# A minibinder for a DUF3795 domain-containing protein

The target was a DUF3795 domain-containing protein from Chloroflexota.

Target sequence: MDFKLDGYCGLYCGACSMVLETKAGKGEKTCYGCKSEGPAGHCADCAIKTCARSKGYEFCIKCPEISTCEKMIHFINDPEYPNGLAVMNNMKRIQAVGVETWLVEQDQRWRCGNCNTSYFWYDQVCPSCGQAVADYSADI

Starting binder sequence: GKQKKKLQKKAEELFAELFARYLKLNPSVAKMIAKAQKIKASKKGMSGKEKKLVKKTEKFLRLVDKNLHFLVDMEIEKIQAEANN

Here is the predicted structure of the unmutated complex.
Amino acid sequence: MDFKLDGYCGLYCGACSMVLETKAGKGEKTCYGCKSEGPAGHCADCAIKTCARSKGYEFCIKCPEISTCEKMIHFINDPEYPNGLAVMNNMKRIQAVGVETWLVEQDQRWRCGNCNTSYFWYDQVCPSCGQAVADYSADI
Amino acid sequence: GKQKKKLQKKAEELFAELFARYLKLNPSVAKMIAKAQKIKASKKGMSGKEKKLVKKTEKFLRLVDKNLHFLVDMEIEKIQAEANN
């Protein structure tokens, strides 16, 4: 099963702990990204995913109703999952450079500068070498 | 010009509407704001923990403000694209 690392909502799934665990061959549940045939966790039943897919949008920023969308208003400003504060910037960047270029940028962004290990949005230290890393808060 | 001032006023109205809607969708944020305001209004000095809570709340609200302005700007651009000059 192929990974799809761009989300409809503008998240980068390559920094998601479930995707990282799947790539490492760990964990009981697997996730290949919300656009894949095998999303897991909250993305399995995500209302944002379902809405965008049913309307045929690759990203929510293309929806003409985004400025009044209660799902997005909540998601981009959710204090419980503050990594979502960056998704509007992500989707603007995707529009400017295309999703393939953005995925290359995101892969580089979410790698430890010392050992090149991919890490989770909320990691403050690299899970492999212990080097300090820039968590999600650097992008908001 | 006069059209620019109309769009600025509309943007202010839209932001106020979006922020009110956001607080209704997120009552925990409304409570966080009220707590921070109560601390700041107290005649007692703020403790170290209270100062951190107020600072964290205000920083978060600036980010919410930025994100809601993204949505306002998109709506204003749509309105301007639909209107004749």

Every structure and outcome described here was computed, and none was measured experimentally.

## Around the target's Asn77, Pro79 and Leu85

The first mutant combined Tyr22Phe, Leu63Asp and Lys66Thr, and its predicted binding fell far below that of the starting design. In the binder's first helix, Phe22 still lay against the target's Ile73 and Asn77, but lacked the hydroxyl that had hydrogen-bonded to the Asn77 backbone. In the third helix, Asp63 kept contact with target Leu85 but lost Ile140, while Thr66 gave up a glancing contact with target Asn89. The missing bond and a charge beside nonpolar Leu85 may have outweighed gains elsewhere, including a salt bridge from binder Glu77 to target Lys92. The starting design remained the parent, the best design so far and the basis for the next mutant.

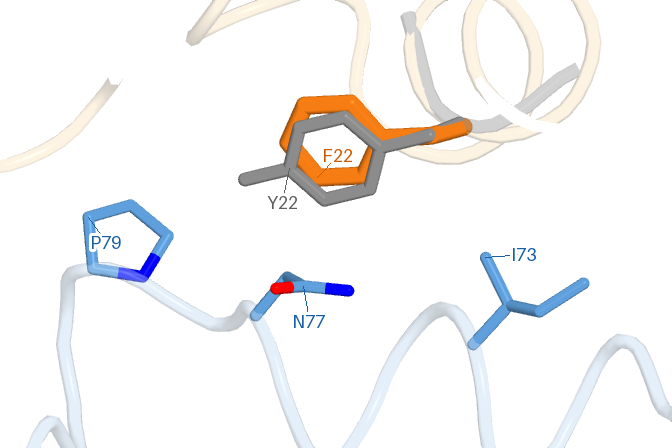
Tyr22Phe beside target Ile73, Asn77 and Pro79, with the old side chain gray, the new one orange and the target's residues blue. Here and below, any dashes link polar atoms that lie close in one sampled model; some don't hold up in repeat predictions, and the text doesn't count them.

With Val29Ala and Lys78Glu, the binder was expected to bind much less tightly. In the parent, Val29 of the second helix rested on target Pro79, and Lys78 of the third hydrogen-bonded to the backbone of target Pro64. Alanine offers less nonpolar surface, and glutamate cannot donate such a bond, but the mutant could not be placed reliably on the target, so both explanations remained conjecture.

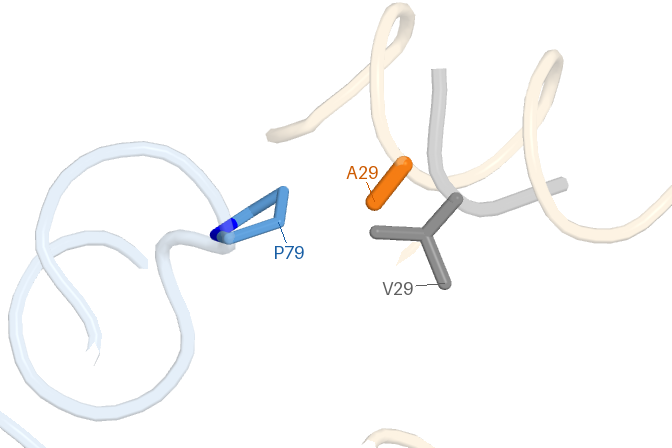
Val29Ala beside the target's Pro79.

Carrying Ala34Glu and Leu63Asn, the binder was predicted to attach more firmly. Position 34, in the second helix, made no lasting contact before or after. Asn63 preserved leucine's contacts with target Leu85 and Ile140, and binder Phe60 gained one with target Asp78. A neutral amide may suit this spot better than the earlier aspartate, although neither was tried alone. This mutant became the parent.

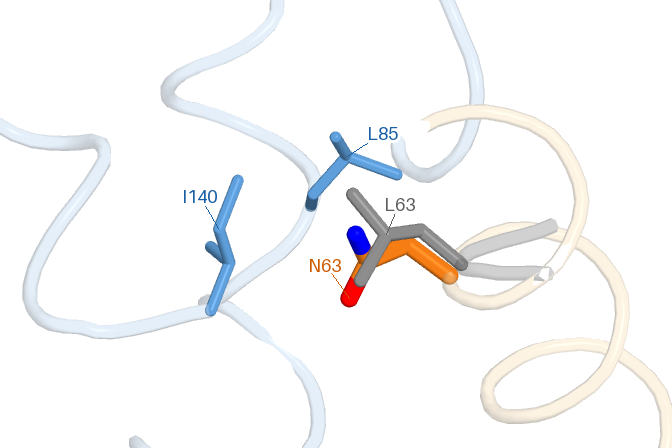
Leu63Asn with the target's Leu85 and Ile140.

Phe60Tyr and Val64Ser, both in the third helix, were flagged for a possible large loss of affinity. Phe60 had lain across target Asn77, Asp78, Pro79 and Leu85, with Val64 also against Asn77. Both new hydroxyl-bearing residues hydrogen-bonded to Asn77, but the binder's Tyr22 and Asn67 lost their own bonds to it. Tyr60 also missed target Asp78, and binder Leu71 left target Ile76. The added polar groups apparently competed with an existing network.

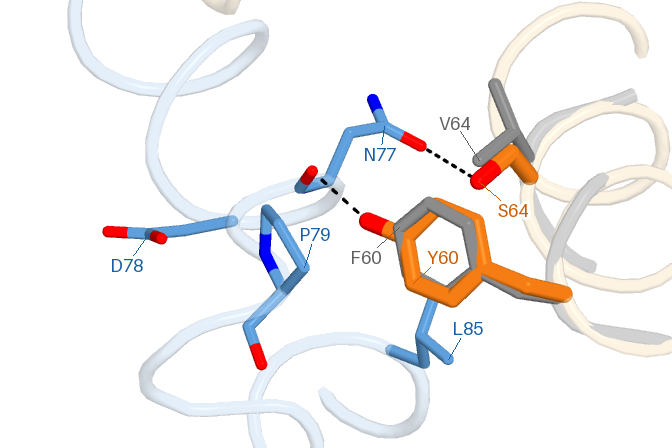
Phe60Tyr and Val64Ser against target Asn77, Asp78, Pro79 and Leu85.

## The target's Glu70 and the surfaces facing the third helix

Under Leu25Gln and Lys78Arg, predicted binding stayed about where it was, and the parent was retained. Gln25, in the first helix, leaned on target Glu70 as leucine had. Arg78 only grazed target Pro64, which suggested that lysine's hydrogen bond there was dispensable.

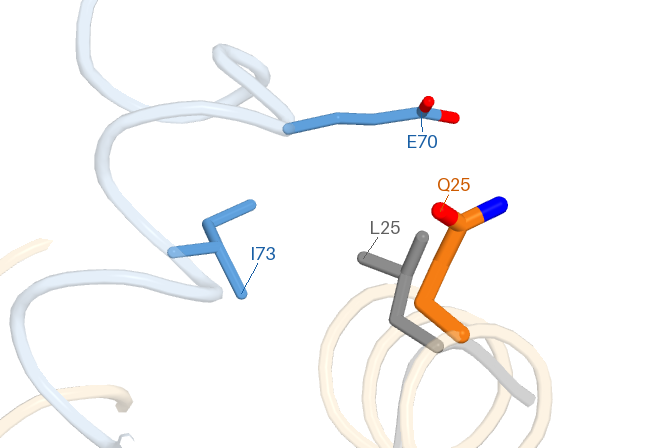
Leu25Gln near the target's Glu70 and Ile73.

With Phe60Asn and Lys66Arg, much weaker binding was expected. Asn60 kept none of the ring's contacts around target Pro79, and binder Asn63 lost touch with target Ile140. Arg66 also made no stable contact, but Lys66 had merely brushed target Asn89 and Ile140. Removal of the broad aromatic face was therefore the likelier cause.

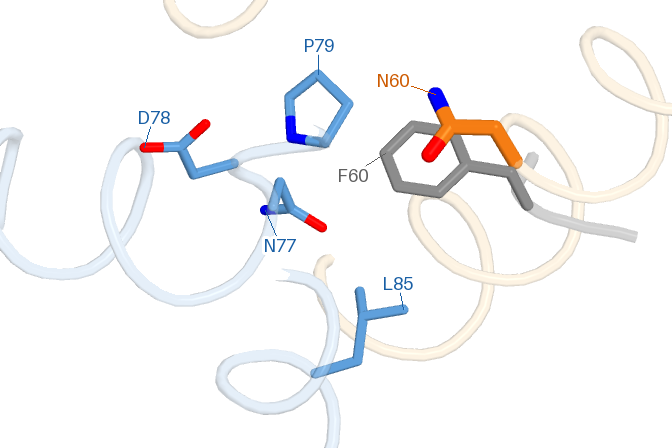
Phe60Asn with target Asn77, Asp78, Pro79 and Leu85.

The mutant carrying Arg21Lys, Asn26Ser and Phe70Leu was predicted to hold the target more firmly. Lys21, in the first helix, kept a positive side chain against target Glu70, and Ser26, in the following loop, kept the hydrogen bond to target His74. In the third helix, Leu70 stayed on target Lys92 but no longer reached Met88, while binder Leu25 gained a contact with target Ile73. The smaller side chains may have let the helices settle better, though no single change could be credited. All three were carried forward.

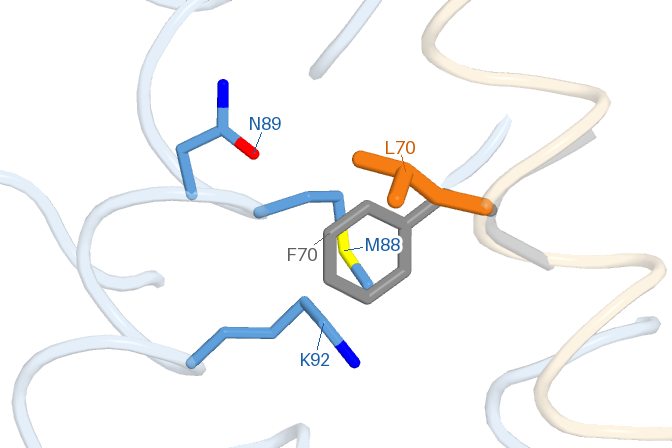
Phe70Leu beside target Met88, Asn89 and Lys92.

For Lys21Glu, Ser26Asp and Met74Tyr, the prediction signalled a large loss of affinity. Glu21 put a negative charge near target Glu70, and Asp26 lost the bond to target His74. In the third helix, Tyr74 retained methionine's contacts with target Ile61 and Ile66 and extended to Met88 and Lys92. Other contacts appeared too, but binder Tyr22 lost its bond to the target's Asn77 backbone, Phe60 parted from that residue, and Val29 left target Pro79. Charge repulsion and a bulkier residue at 74 may have shifted the binder.

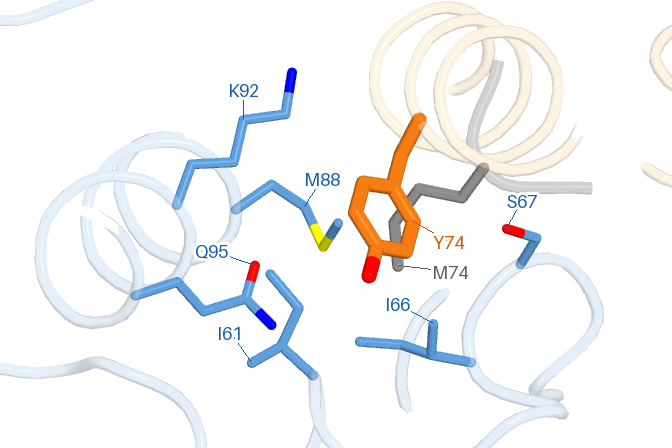
Met74Tyr among target Ile61, Ile66, Met88 and Lys92.

## Near the target's Ser67 and Met88

Computed binding dropped steeply with Leu71Arg and Glu75Asp. In the parent's third helix, Leu71 sat against target Ser67 and Met88, and Glu75 hydrogen-bonded to Ser67. No dependable arrangement emerged for the mutant, but arginine would plausibly bring charge into a partly nonpolar site, and the shorter aspartate might not reach the serine.

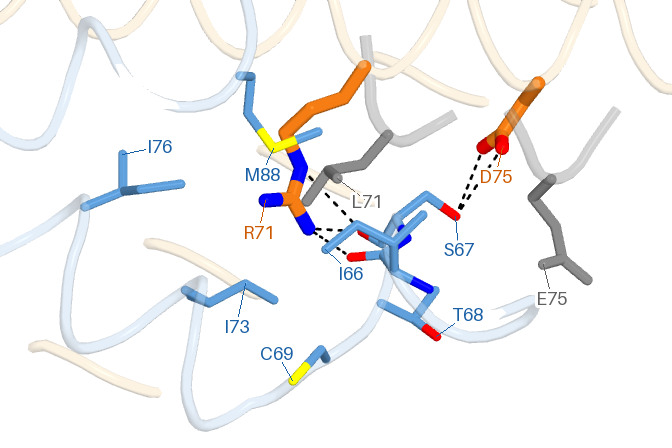
Leu71Arg and Glu75Asp near target Ser67, Ile73, Ile76 and Met88.

With Ser26Leu, Leu71Tyr and Lys78Tyr, the binder was expected to bind far less tightly. Leucine's side chain could not reproduce serine's bond to target His74, and tyrosine at 71 may have crowded target Ser67 and Met88. The lysine that bonded to target Pro64 was also gone. The modelled complex was too uncertain to separate these effects.

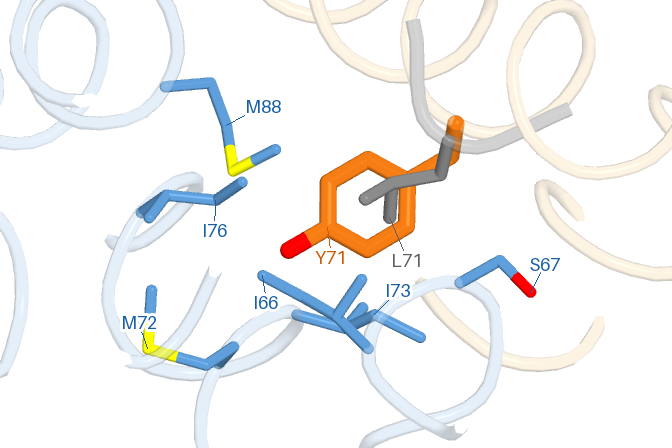
Leu71Tyr among target Ile66, Ser67, Ile76 and Met88.

## From the target's Glu70 through Ile76 to Pro79

Carrying Lys21Arg and Met32Leu, the binder was predicted to attach about as firmly as the parent, which was kept. Arg21 lay against target Glu70 as lysine had, so either positive residue seemed acceptable. In the second helix, Leu32 lost methionine's contact with target Pro79 at little apparent cost.

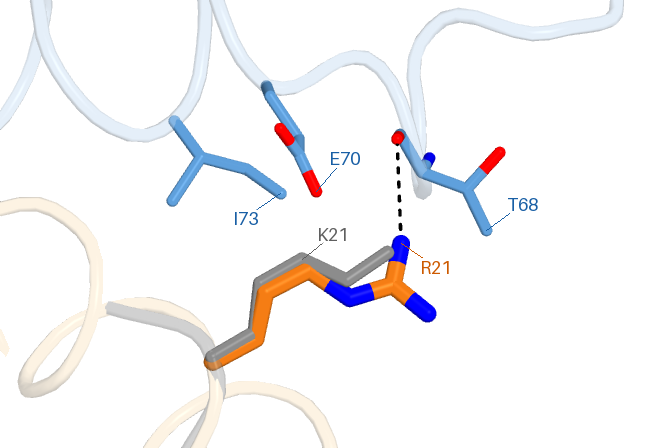
Lys21Arg with target Thr68, Glu70 and Ile73.

Asn67Trp with Glu75Gln drew a flag for a possible steep fall in affinity. The parent's Asn67, in the third helix, nestled against target Ile76 and hydrogen-bonded to Asn77 and to the backbones of Ile76 and Leu85. A compact amide can both donate and accept hydrogen bonds, a role that bulky tryptophan probably could not fill. Gln75 may also have altered the bond to target Ser67, but the mutant yielded no trustworthy binding geometry.

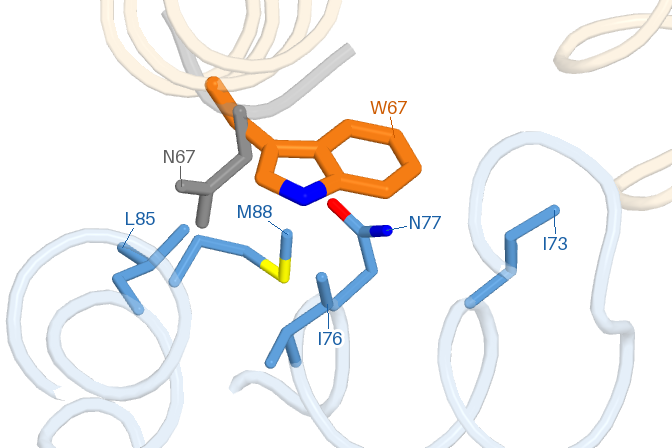
Asn67Trp beside target Ile76, Asn77, Leu85 and Met88.

Modelled binding went down sharply with Lys21Ala, Phe60Asp and Asn67His. These changes removed the positive charge beside target Glu70, the ring over Pro79 and the amide bonded to Ile76, Asn77 and Leu85. Asp60 might also have been repelled by target Asp78. Without a reliable complex, the loss could not be apportioned.

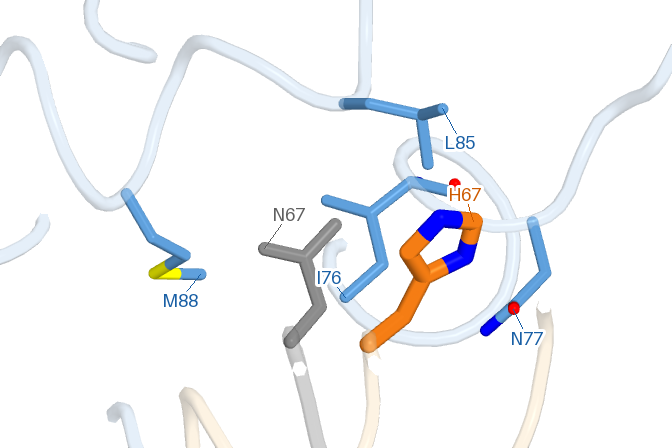
Asn67His with target Ile76, Asn77, Leu85 and Met88.

With Tyr22Arg, Val29Lys and Asn67Tyr, a much looser association was expected. Charged residues replaced those that had rested on target Ile73 and Pro79, and a large ring replaced the amide beside target Ile76. Any of these could have disturbed the fit, and the mutant's position on the target was left unresolved.

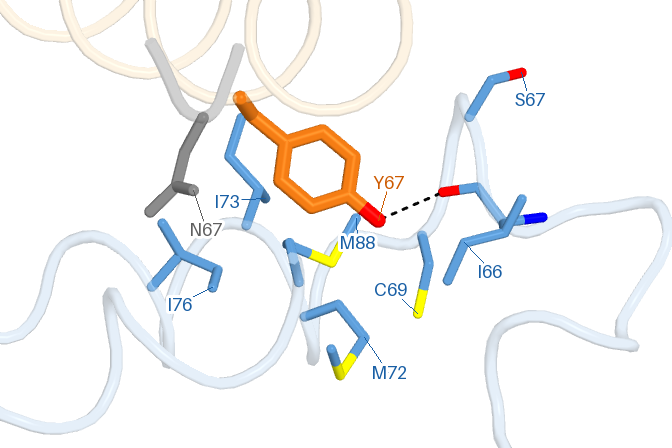
Asn67Tyr near target Ile66, Ile73, Ile76 and Met88.

A binder carrying Asn63His, Val64Pro and Leu71Phe was predicted to attach far less firmly. In the parent, Asn63 had touched target Leu85 and Ile140, Val64 had touched Asn77, and Leu71 had touched Ser67 and Met88. Proline lacks a backbone amide hydrogen and may have distorted the third helix, while phenylalanine, like tyrosine earlier, may have been too large at 71. No convincing placement was found to check either idea.

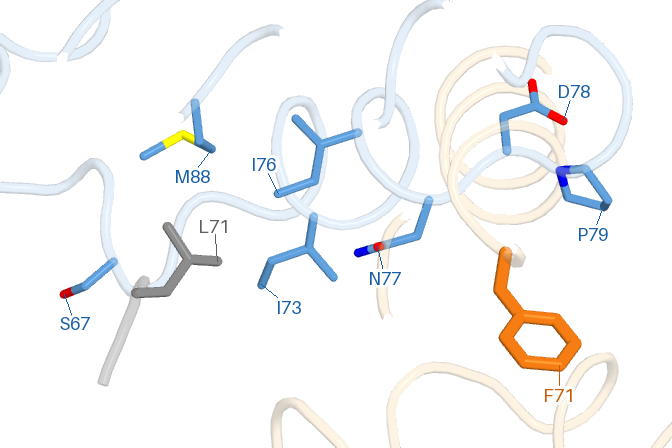
Leu71Phe, with the mutant laid onto the parent's pose, near target Ser67, Ile73, Ile76 and Met88.

## The first helix and the target's Ser67–Thr68 loop

Leu14Phe and Phe19Trp, both in the first helix, were flagged for a possible gain in affinity. Leu14 had made no lasting contact, whereas Phe14 lay against target Ser67 and Thr68. Position 19 had no steady partner on the target in either form. The longer reach of Phe14 offered the simplest explanation, though Trp19 may have contributed indirectly. Both changes were kept.

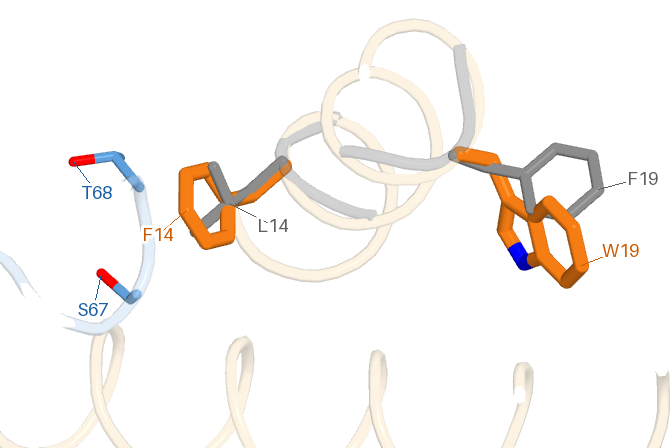
Leu14Phe and Phe19Trp with the target's Ser67 and Thr68.

## The interface as a whole

That mutant was the best design overall, with a confidently modelled interface and far better predicted binding than the start. It carried Leu14Phe, Phe19Trp, Arg21Lys, Asn26Ser, Ala34Glu, Leu63Asn and Phe70Leu.

Final binder sequence: GKQKKKLQKKAEEFFAELWAKYLKLSPSVAKMIEKAQKIKASKKGMSGKEKKLVKKTEKFLRNVDKNLHLLVDMEIEKIQAEANN

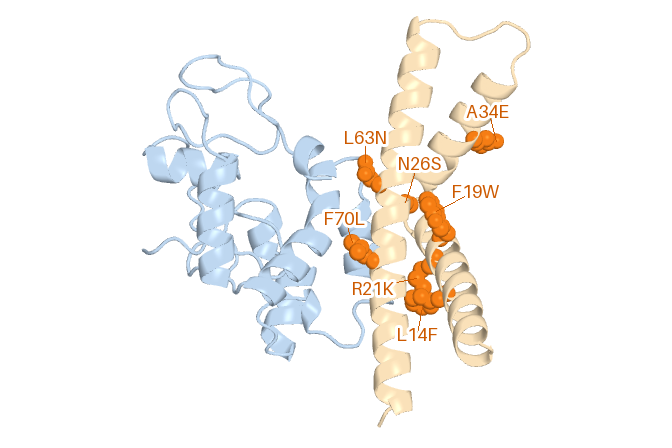
The whole final complex, with the target pale blue, the binder pale orange and the side chains that differ from the start as orange spheres.

Because changes always came in groups, the preferences at single positions remained inferences. The predictions favored a binder centered on the target's Ile76, Asn77, Pro79 and Leu85, using a small amide at 67, phenylalanine at 60, tyrosine at 22 and valines at 29 and 64. Around this center they favored leucine at 71, methionine at 74, glutamate at 75, a neutral residue at 63, a positive residue at 21 facing target Glu70, and an aromatic ring at 14. Binder positions 25, 32 and 78 tolerated some substitution, and leucine served at 70. The predictions disfavored mutants with acidic residues at 21, 60 or 63, larger side chains at 67 or 71, proline in the third helix, or extra hydroxyls competing for the target's Asn77.